Scientist: The target is a nucleoid-associated protein: MTVQDYLLKFRKINSLESLEKLFDHLNYTLSDNQDIINMYRAADHRRAELVSGGRLFNVGEVPKSVWRYVV

The starting antibody Fv is: VH: EVQLVQSGAEVKKPGESLKISCKGSGYSFTSSFIGWVRQMPGKGLEWMGMIYPGSSATRYSPSFQGQVTISADKSITTAYLQWSSLKASDTAMYYCARIQSPYGDLRYGPWGQGTLVTVSS VL: DIVMTQTPLSSPVTLGQPASISCRSSQSLLSSNGNSYLSWLQQRPGQPPRLLIYKVSNRASGVPDRFSGSGAGTDFTLKISRVEAEDVGVYYCMQLLIAPPTFGGGTKVEIK

This is the structural model for those sequences.
Amino acid sequence: MTVQDYLLKFRKINSLESLEKLFDHLNYTLSDNQDIINMYRAADHRRAELVSGGRLFNVGEVPKSVWRYVV
Amino acid sequence: EVQLVQSGAEVKKPGESLKISCKGSGYSFTSSFIGWVRQMPGKGLEWMGMIYPGSSATRYSPSFQGQVTISADKSITTAYLQWSSLKASDTAMYYCARIQSPYGDLRYGPWGQGTLVTVSS
Amino acid sequence: DIVMTQTPLSSPVTLGQPASISCRSSQSLLSSNGNSYLSWLQQRPGQPPRLLIYKVSNRASGVPDRFSGSGAGTDFTLKISRVEAEDVGVYYCMQLLIAPPTFGGGTKVEIK
Repeated sequence: MTVQDYLLKFRKINSLESLEKLFDHLNYTLSDNQDIINMYRAADHRRAELVSGGRLFNVGEVPKSVWRYVV
Repeated sequence: EVQLVQSGAEVKKPGESLKISCKGSGYSFTSSFIGWVRQMPGKGLEWMGMIYPGSSATRYSPSFQGQVTISADKSITTAYLQWSSLKASDTAMYYCARIQSPYGDLRYGPWGQGTLVTVSS
Repeated sequence: DIVMTQTPLSSPVTLGQPASISCRSSQSLLSSNGNSYLSWLQQRPGQPPRLLIYKVSNRASGVPDRFSGSGAGTDFTLKISRVEAEDVGVYYCMQLLIAPPTFGGGTKVEIK
């Protein structure tokens, strides 16, 4: 699955708490290295969206200043 | 030029803690993973785990889960590998490597120069 | 975990002659996306590993064309067409399909 495919899954979630539950589940169950990497990137992108009041960004277009607020 | 520069060699006793570092430069630190690889004296390579420095999300090899902690400080573009209580069997060379996957072209490199950790009583 | 088996353990070679290193995986390295995730690393004496080949046959930047990779499924080969003195070192295959990534045991190339 691509970064965009995982991002669409994470975009069904609107709280950081629920996002971290889905991330933890996927981190436990995924074994394909490319899927793991793409999932991590998508989760991080969605974290950035959620800390920005739910603002949506295209993949690769999250402003640098937003990353300071992603824990 | 992309570089990974590791902290210097360490000589420690069993039971001591240790934190070694890997500083990245020449690329967007938060856009790439950093992996850690162990090489025991005279032996091959073993994958320990990786970190995505933007969020500090980590994944460990089952063999190293609970044995080490991988962390990062994105403000100084540095990843860390640390032990709370070293064992003599932790004596090894430790490498960090940048993990890239442009367009599905998953590959490891460049590598840091290595940090030799010697643990002896 | 995917077990990676390299042969030979040591390959003494006369300068200018070919070397061939074999790597076998315990399961196929072919992804559903059509790529096979097998890399070759070189480790010169006293140096860190260096990427030579990724996705079976793609040379990394700056790697001479005397290095070539081939194979499919579970069987892979690194060839050095004419060994030079600078090629002395240990060569590792590495699978990147299934976490955790795993390495072969290494093949030492040395000049005889």

Colleague: All structures and binding changes here are computed predictions rather than measurements.

Scientist: Numbering sequentially along each chain, with H: and L: for the antibody's heavy and light chains and no prefix for the target, L:Leu97 in CDR-L3 makes a backbone-to-backbone hydrogen bond with Asn33. Is binding lost with L:Leu97Asn?

Colleague: Yes, predicted binding declines. Asparagine keeps the same backbone bond, so the contacts don't explain the loss. Leucine may be better at supporting the loop's shape.

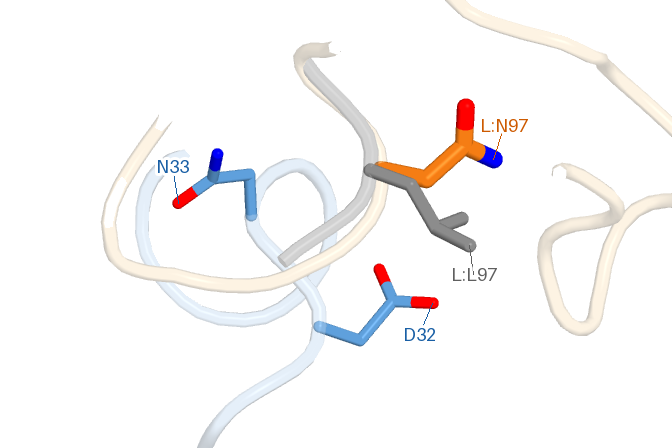
L:Leu97Asn beside Asp32 and Asn33, with the old side chain gray, the new one orange and target residues blue. Each close-up shows one of several predicted models, with close polar atoms joined by dashes; only those that persist from model to model count as bonds in the text.

Scientist: H:Ser101 in CDR-H3 hydrogen-bonds to Gln34. Is H:Ser101Arg a gain or a loss for binding?

Colleague: A large predicted loss. The mutant has no reliable placement on the target. Arginine may be too long for this spot, and its positive charge may be unwelcome near Arg41.

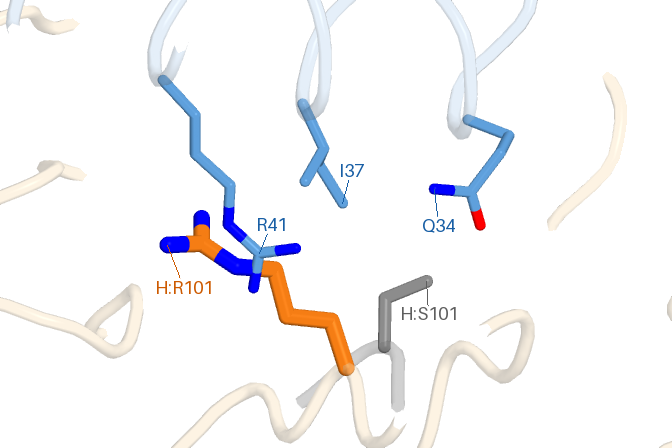
H:Ser101Arg laid onto the earlier pose, with Gln34, Ile37 and Arg41.

Scientist: H:Arg59 in CDR-H2 hydrogen-bonds to the backbone of Asn27 and Leu30 and rests against Ile36. Would you expect H:Arg59Trp to destabilise the complex?

Colleague: Yes, the complex is predicted to be much less stable, and its arrangement becomes uncertain. A rigid indole probably cannot reproduce the bonds that arginine's flexible, donor-rich side chain offers to backbone carbonyls.

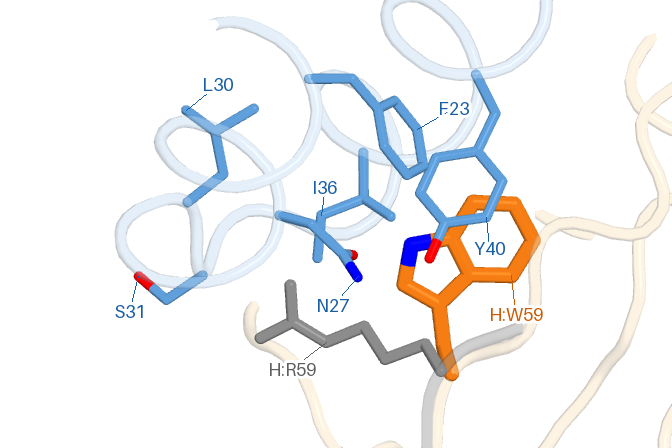
H:Arg59Trp overlaid on the earlier pose, among Phe23, Asn27, Leu30, Ile36 and Tyr40.

Scientist: Would a smaller ring at that site, H:Arg59Phe, compromise the hold on the target?

Colleague: Yes, the modelled hold weakens severely. No dependable bound structure emerges. Phenylalanine could in principle cover Ile36, but its side chain has no hydrogen bond donor for Asn27 or Leu30, which is the likely problem.

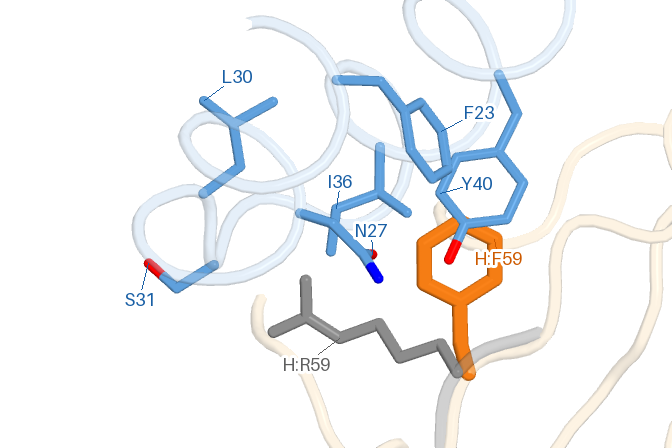
H:Arg59Phe overlaid on the earlier pose, among Phe23, Asn27, Leu30, Ile36 and Tyr40.

Scientist: H:Ser31 in CDR-H1 only grazes Arg41. Evaluate H:Ser31Arg: better binder, worse binder, or equivalent?

Colleague: About equivalent in the prediction, so serine stays. The arginine forms a salt bridge with Asp44 and lies against Trp67, while H:Ser101 gains a backbone hydrogen bond to Arg41. However, H:Ser55 loses its bond to Asp44, H:Tyr52 leaves Arg41, and H:Leu106 leaves Ile37. The gains and losses seem to cancel.

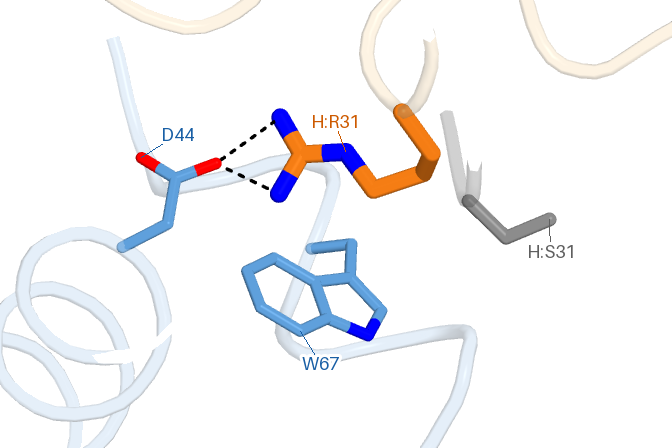
H:Ser31Arg with Asp44 and Trp67.

Scientist: L:Pro101 in CDR-L3 has only marginal contact with Asn33. Rank L:Pro101Tyr against the best design so far: which binds more strongly?

Colleague: The best design so far, by a wide predicted margin. The mutant's contacts are too uncertain to describe. Proline restricts the backbone, so it may hold the neighbouring CDR-L3 residues in position for their bonds to the target.

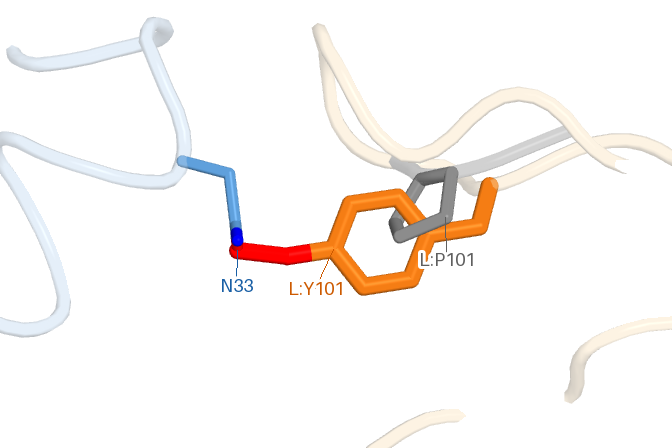
L:Pro101Tyr beside Asn33.

Scientist: H:Arg59Leu puts an aliphatic side chain where arginine meets Asn27, Leu30 and Ile36. Is binding lost?

Colleague: Yes, computed binding falls sharply, and the mutant cannot be placed with confidence. Leucine fares like the two aromatics, which suggests that the trouble goes beyond ring bulk to the loss of arginine's polar tip.

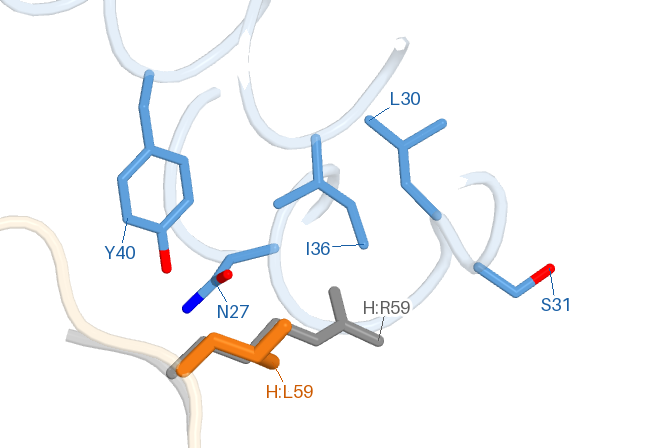
H:Arg59Leu laid onto the earlier pose, with Asn27, Leu30, Ile36 and Tyr40.

Scientist: H:Ser55 in CDR-H2 hydrogen-bonds to Asp44. In your view, is H:Ser55Lys a gain or a loss?

Colleague: Seemingly neither; the prediction is a wash, and the mutation is not kept. Lysine gives up Asp44, reaches along Arg47 and Val71, and hydrogen-bonds to the Val71 backbone. That looks like an even trade.

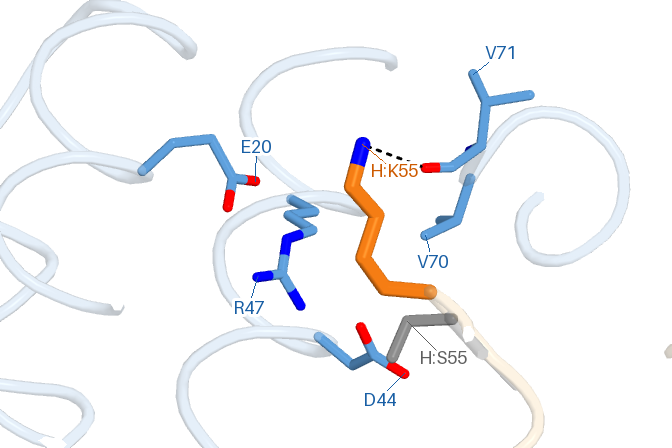
H:Ser55Lys with Glu20, Asp44, Arg47, Val70 and Val71.

Scientist: H:Phe33 in CDR-H1 sits against Ile37 and Tyr40. Would you expect H:Phe33Tyr to destabilise the complex?

Colleague: Yes, it is predicted to be greatly destabilised, with no clear binding geometry. Tyrosine adds only a hydroxyl, so I infer a snug, nonpolar site with little room for that group or no partner to replace the water it must shed.

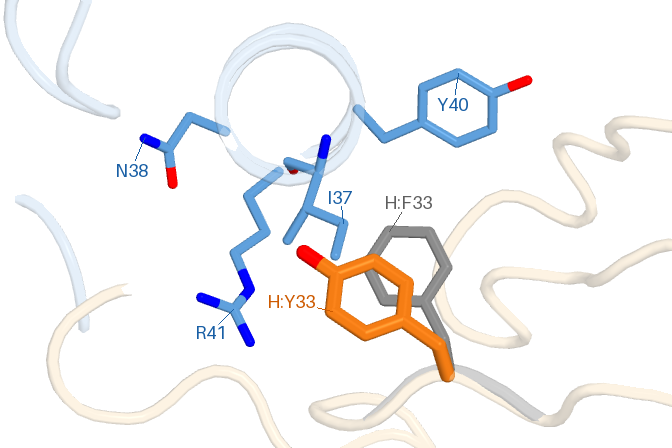
H:Phe33Tyr superimposed on the earlier pose, with Ile37, Asn38, Tyr40 and Arg41.

Scientist: H:Tyr52 in CDR-H2 lies across Tyr40, Arg41 and Asp44. Would H:Tyr52Glu compromise the hold?

Colleague: Unlikely; the hold is predicted to tighten greatly, and this mutant becomes the best design so far. Glutamate still touches Tyr40 but sits near the like charge of Asp44. H:Met50 gains contact with Ile37 as H:Leu106 loses it, and the bond from H:Ser55 to Asp44 disappears. These contacts don't readily explain so large a gain, though attraction to nearby Arg41 may contribute.

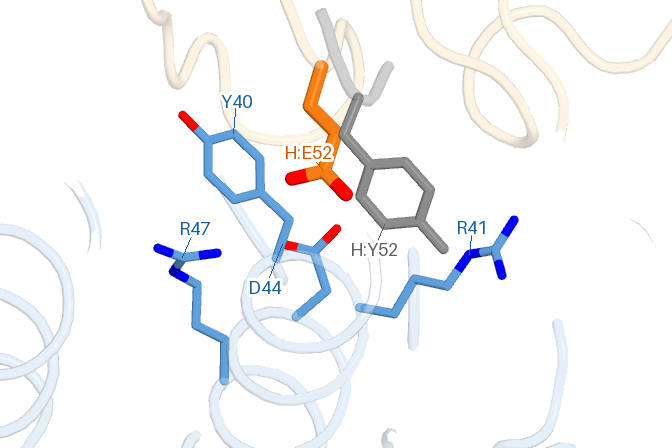
H:Tyr52Glu with Tyr40, Arg41, Asp44 and Arg47.

Scientist: With H:Glu52 carried forward, consider L:Leu96 in CDR-L3, whose backbone hydrogen-bonds to Asn33. Is L:Leu96His a better binder, a worse one, or equivalent?

Colleague: A far worse binder by prediction, without a trustworthy bound arrangement. Histidine has the same backbone groups, so its polar ring perhaps disturbs the packing that presents them to Asn33.

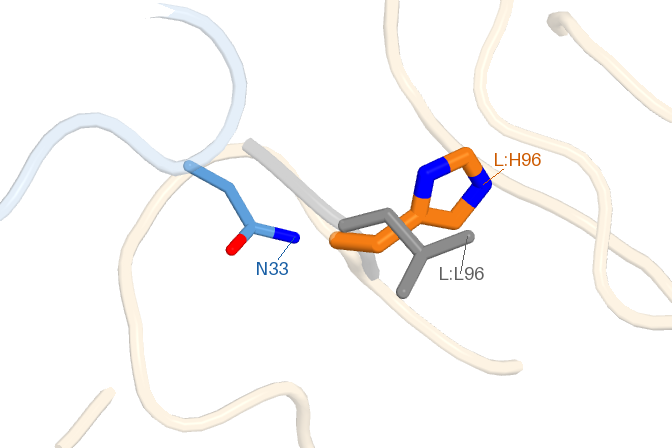
L:Leu96His beside Asn33.

Scientist: L:Ala99 in CDR-L3 shares a backbone-to-backbone hydrogen bond with the target's Ser31. Which binds more strongly, L:Ala99Leu or the best design so far?

Colleague: Neither; they are modelled as about equivalent, so alanine stays. Leucine keeps the bond and adds contact with Asn33 and Ile36, but H:Arg59 loses Ile36 and H:Met50 loses Ile37. The new packing appears merely to replace existing packing.

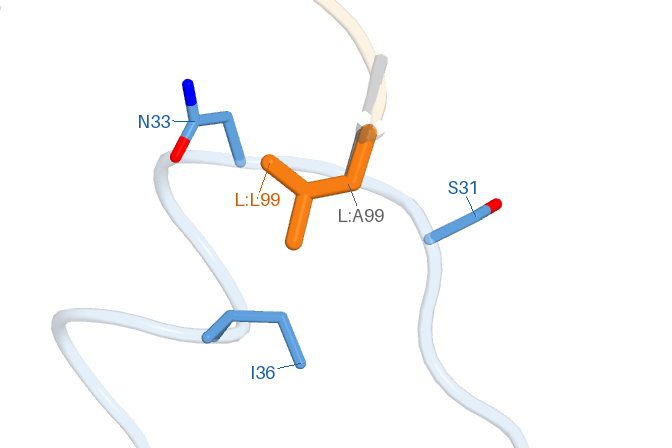
L:Ala99Leu with the target's Ser31, Asn33 and Ile36.

Scientist: H:Thr30 in CDR-H1 has no consistent contact with the target. Is binding lost with H:Thr30Ser?

Colleague: Yes, it is predicted to decline. Serine makes no lasting contact either. H:Phe29 picks up Trp67 and H:Ser101 gains a backbone bond to Arg41, so the contacts don't account for the decline. Threonine's methyl group may help shape the loop.

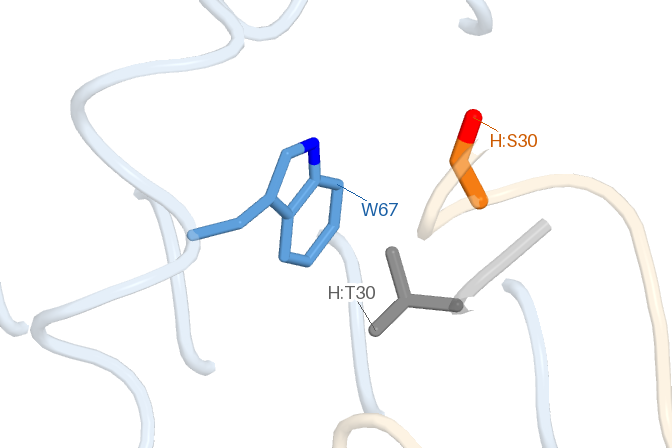
H:Thr30Ser near Trp67, with the old binder laid onto the new pose.

Scientist: Returning to H:Ser101 and its hydrogen bond to Gln34, is H:Ser101Asp a gain or a loss?

Colleague: A predicted gain, making this the best design so far. Aspartate keeps the Gln34 bond and also presses against Ile37. H:Leu106 regains Ile37 as H:Met50 releases it, and L:Tyr37 in CDR-L1 now meets Gln34. A short acidic side chain plausibly suits a site near Arg41, which would also fit the poor result with arginine here.

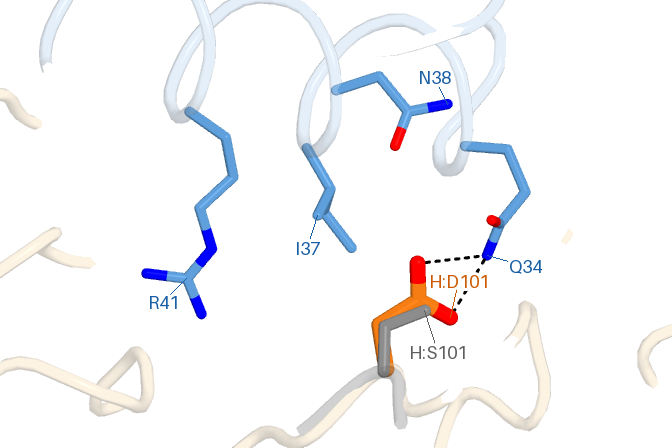
H:Ser101Asp with Gln34, Ile37, Asn38 and Arg41.

Scientist: With H:Tyr52Glu/H:Ser101Asp in place, L:Ala99 still bonds to the backbone of the target's Ser31. Would you expect L:Ala99Leu to destabilise this complex?

Colleague: Yes, here it is predicted to be less stable. Leucine again keeps the bond and touches Asn33 and Ile36, while H:Arg59 loses Ile36. H:Leu106 gains Asn33, but L:Tyr37 loses its new contact with Gln34. That cost may be why a previously neutral mutation is unfavorable in this background.

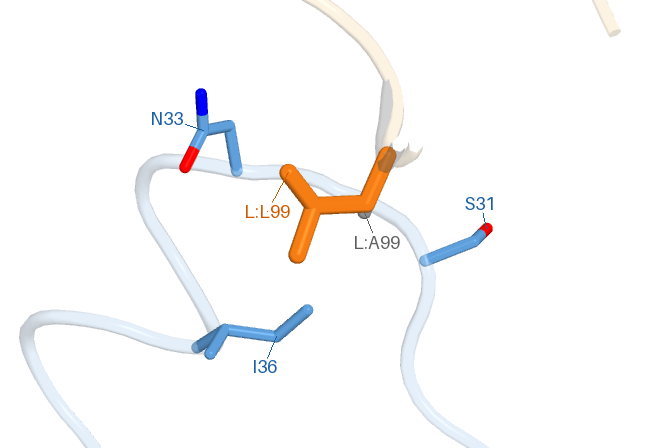
L:Ala99Leu beside the target's Ser31, Asn33 and Ile36.

Scientist: H:Thr58 in CDR-H2 hydrogen-bonds through its backbone to Asn27 and Tyr40. Would H:Thr58Ile compromise the hold?

Colleague: Yes, the hold is expected to loosen. Both bonds survive, leaving no explanation in the contacts. Isoleucine is branched like threonine but larger and nonpolar, which may suit the local antibody surface less well.

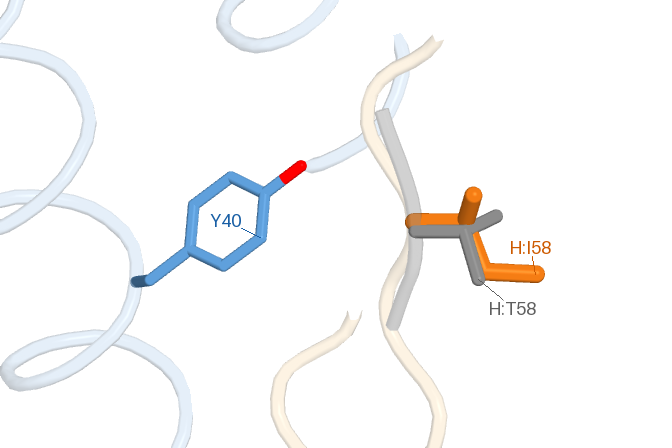
H:Thr58Ile beside Tyr40.

Scientist: L:Pro101 just brushes Asn33. Evaluate L:Pro101Leu: better, worse, or equivalent?

Colleague: Far worse in predicted binding. Leucine settles against Asn33, H:Met50 reaches Ile36, L:Ile98 reaches Asp32, and L:Tyr37 exchanges its packing against Gln34 for a hydrogen bond. Those added contacts don't explain a loss. Since tyrosine also does badly here, proline's control of the loop probably matters more than extra contact.

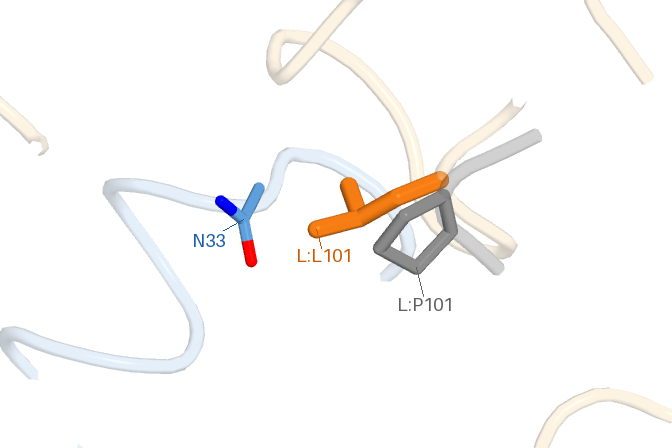
L:Pro101Leu beside Asn33.

Scientist: Which design is best overall?

Colleague: H:Tyr52Glu/H:Ser101Asp, which has a confidently modelled interface and is predicted to bind far better than the start: VH: EVQLVQSGAEVKKPGESLKISCKGSGYSFTSSFIGWVRQMPGKGLEWMGMIEPGSSATRYSPSFQGQVTISADKSITTAYLQWSSLKASDTAMYYCARIQDPYGDLRYGPWGQGTLVTVSS VL: DIVMTQTPLSSPVTLGQPASISCRSSQSLLSSNGNSYLSWLQQRPGQPPRLLIYKVSNRASGVPDRFSGSGAGTDFTLKISRVEAEDVGVYYCMQLLIAPPTFGGGTKVEIK

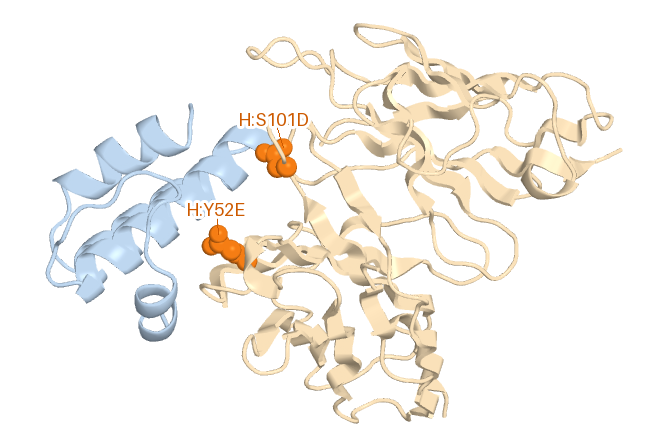
The whole final complex, with the target pale blue, the binder pale orange and the H:Tyr52Glu/H:Ser101Asp side chains as orange spheres.

Scientist: What does this target want from a binder?

Colleague: The predictions favor nonpolar packing on its helical face, bordered by acidic side chains. H:Phe33 covers Ile37, Tyr40 and Arg41, H:Leu106 adds to Ile37, and the small H:Ala57 meets Phe23 and Tyr40. H:Asp101 bonds to Gln34. In the final structure H:Glu52 forms a salt bridge with Arg41, which may outweigh its closeness to Asp44.

They also favor preserving the hydrogen bonds that involve backbone. That means keeping H:Arg59 for Asn27 and Leu30, H:Thr58 beside it, and the original CDR-L3, where L:Leu96, L:Leu97 and L:Ala99 bond to the target's Asn33 and Ser31, probably supported by L:Pro101.

They argue against hydrophobic replacements for H:Arg59, a hydroxyl on H:Phe33, arginine in place of H:Asp101, and bulky replacements for L:Pro101. Positive charge at H:Ser31 or H:Ser55 brings no clear predicted benefit. Even a residue without steady target contact, such as H:Thr30, can be worth keeping, and every new contact needs weighing against those it displaces.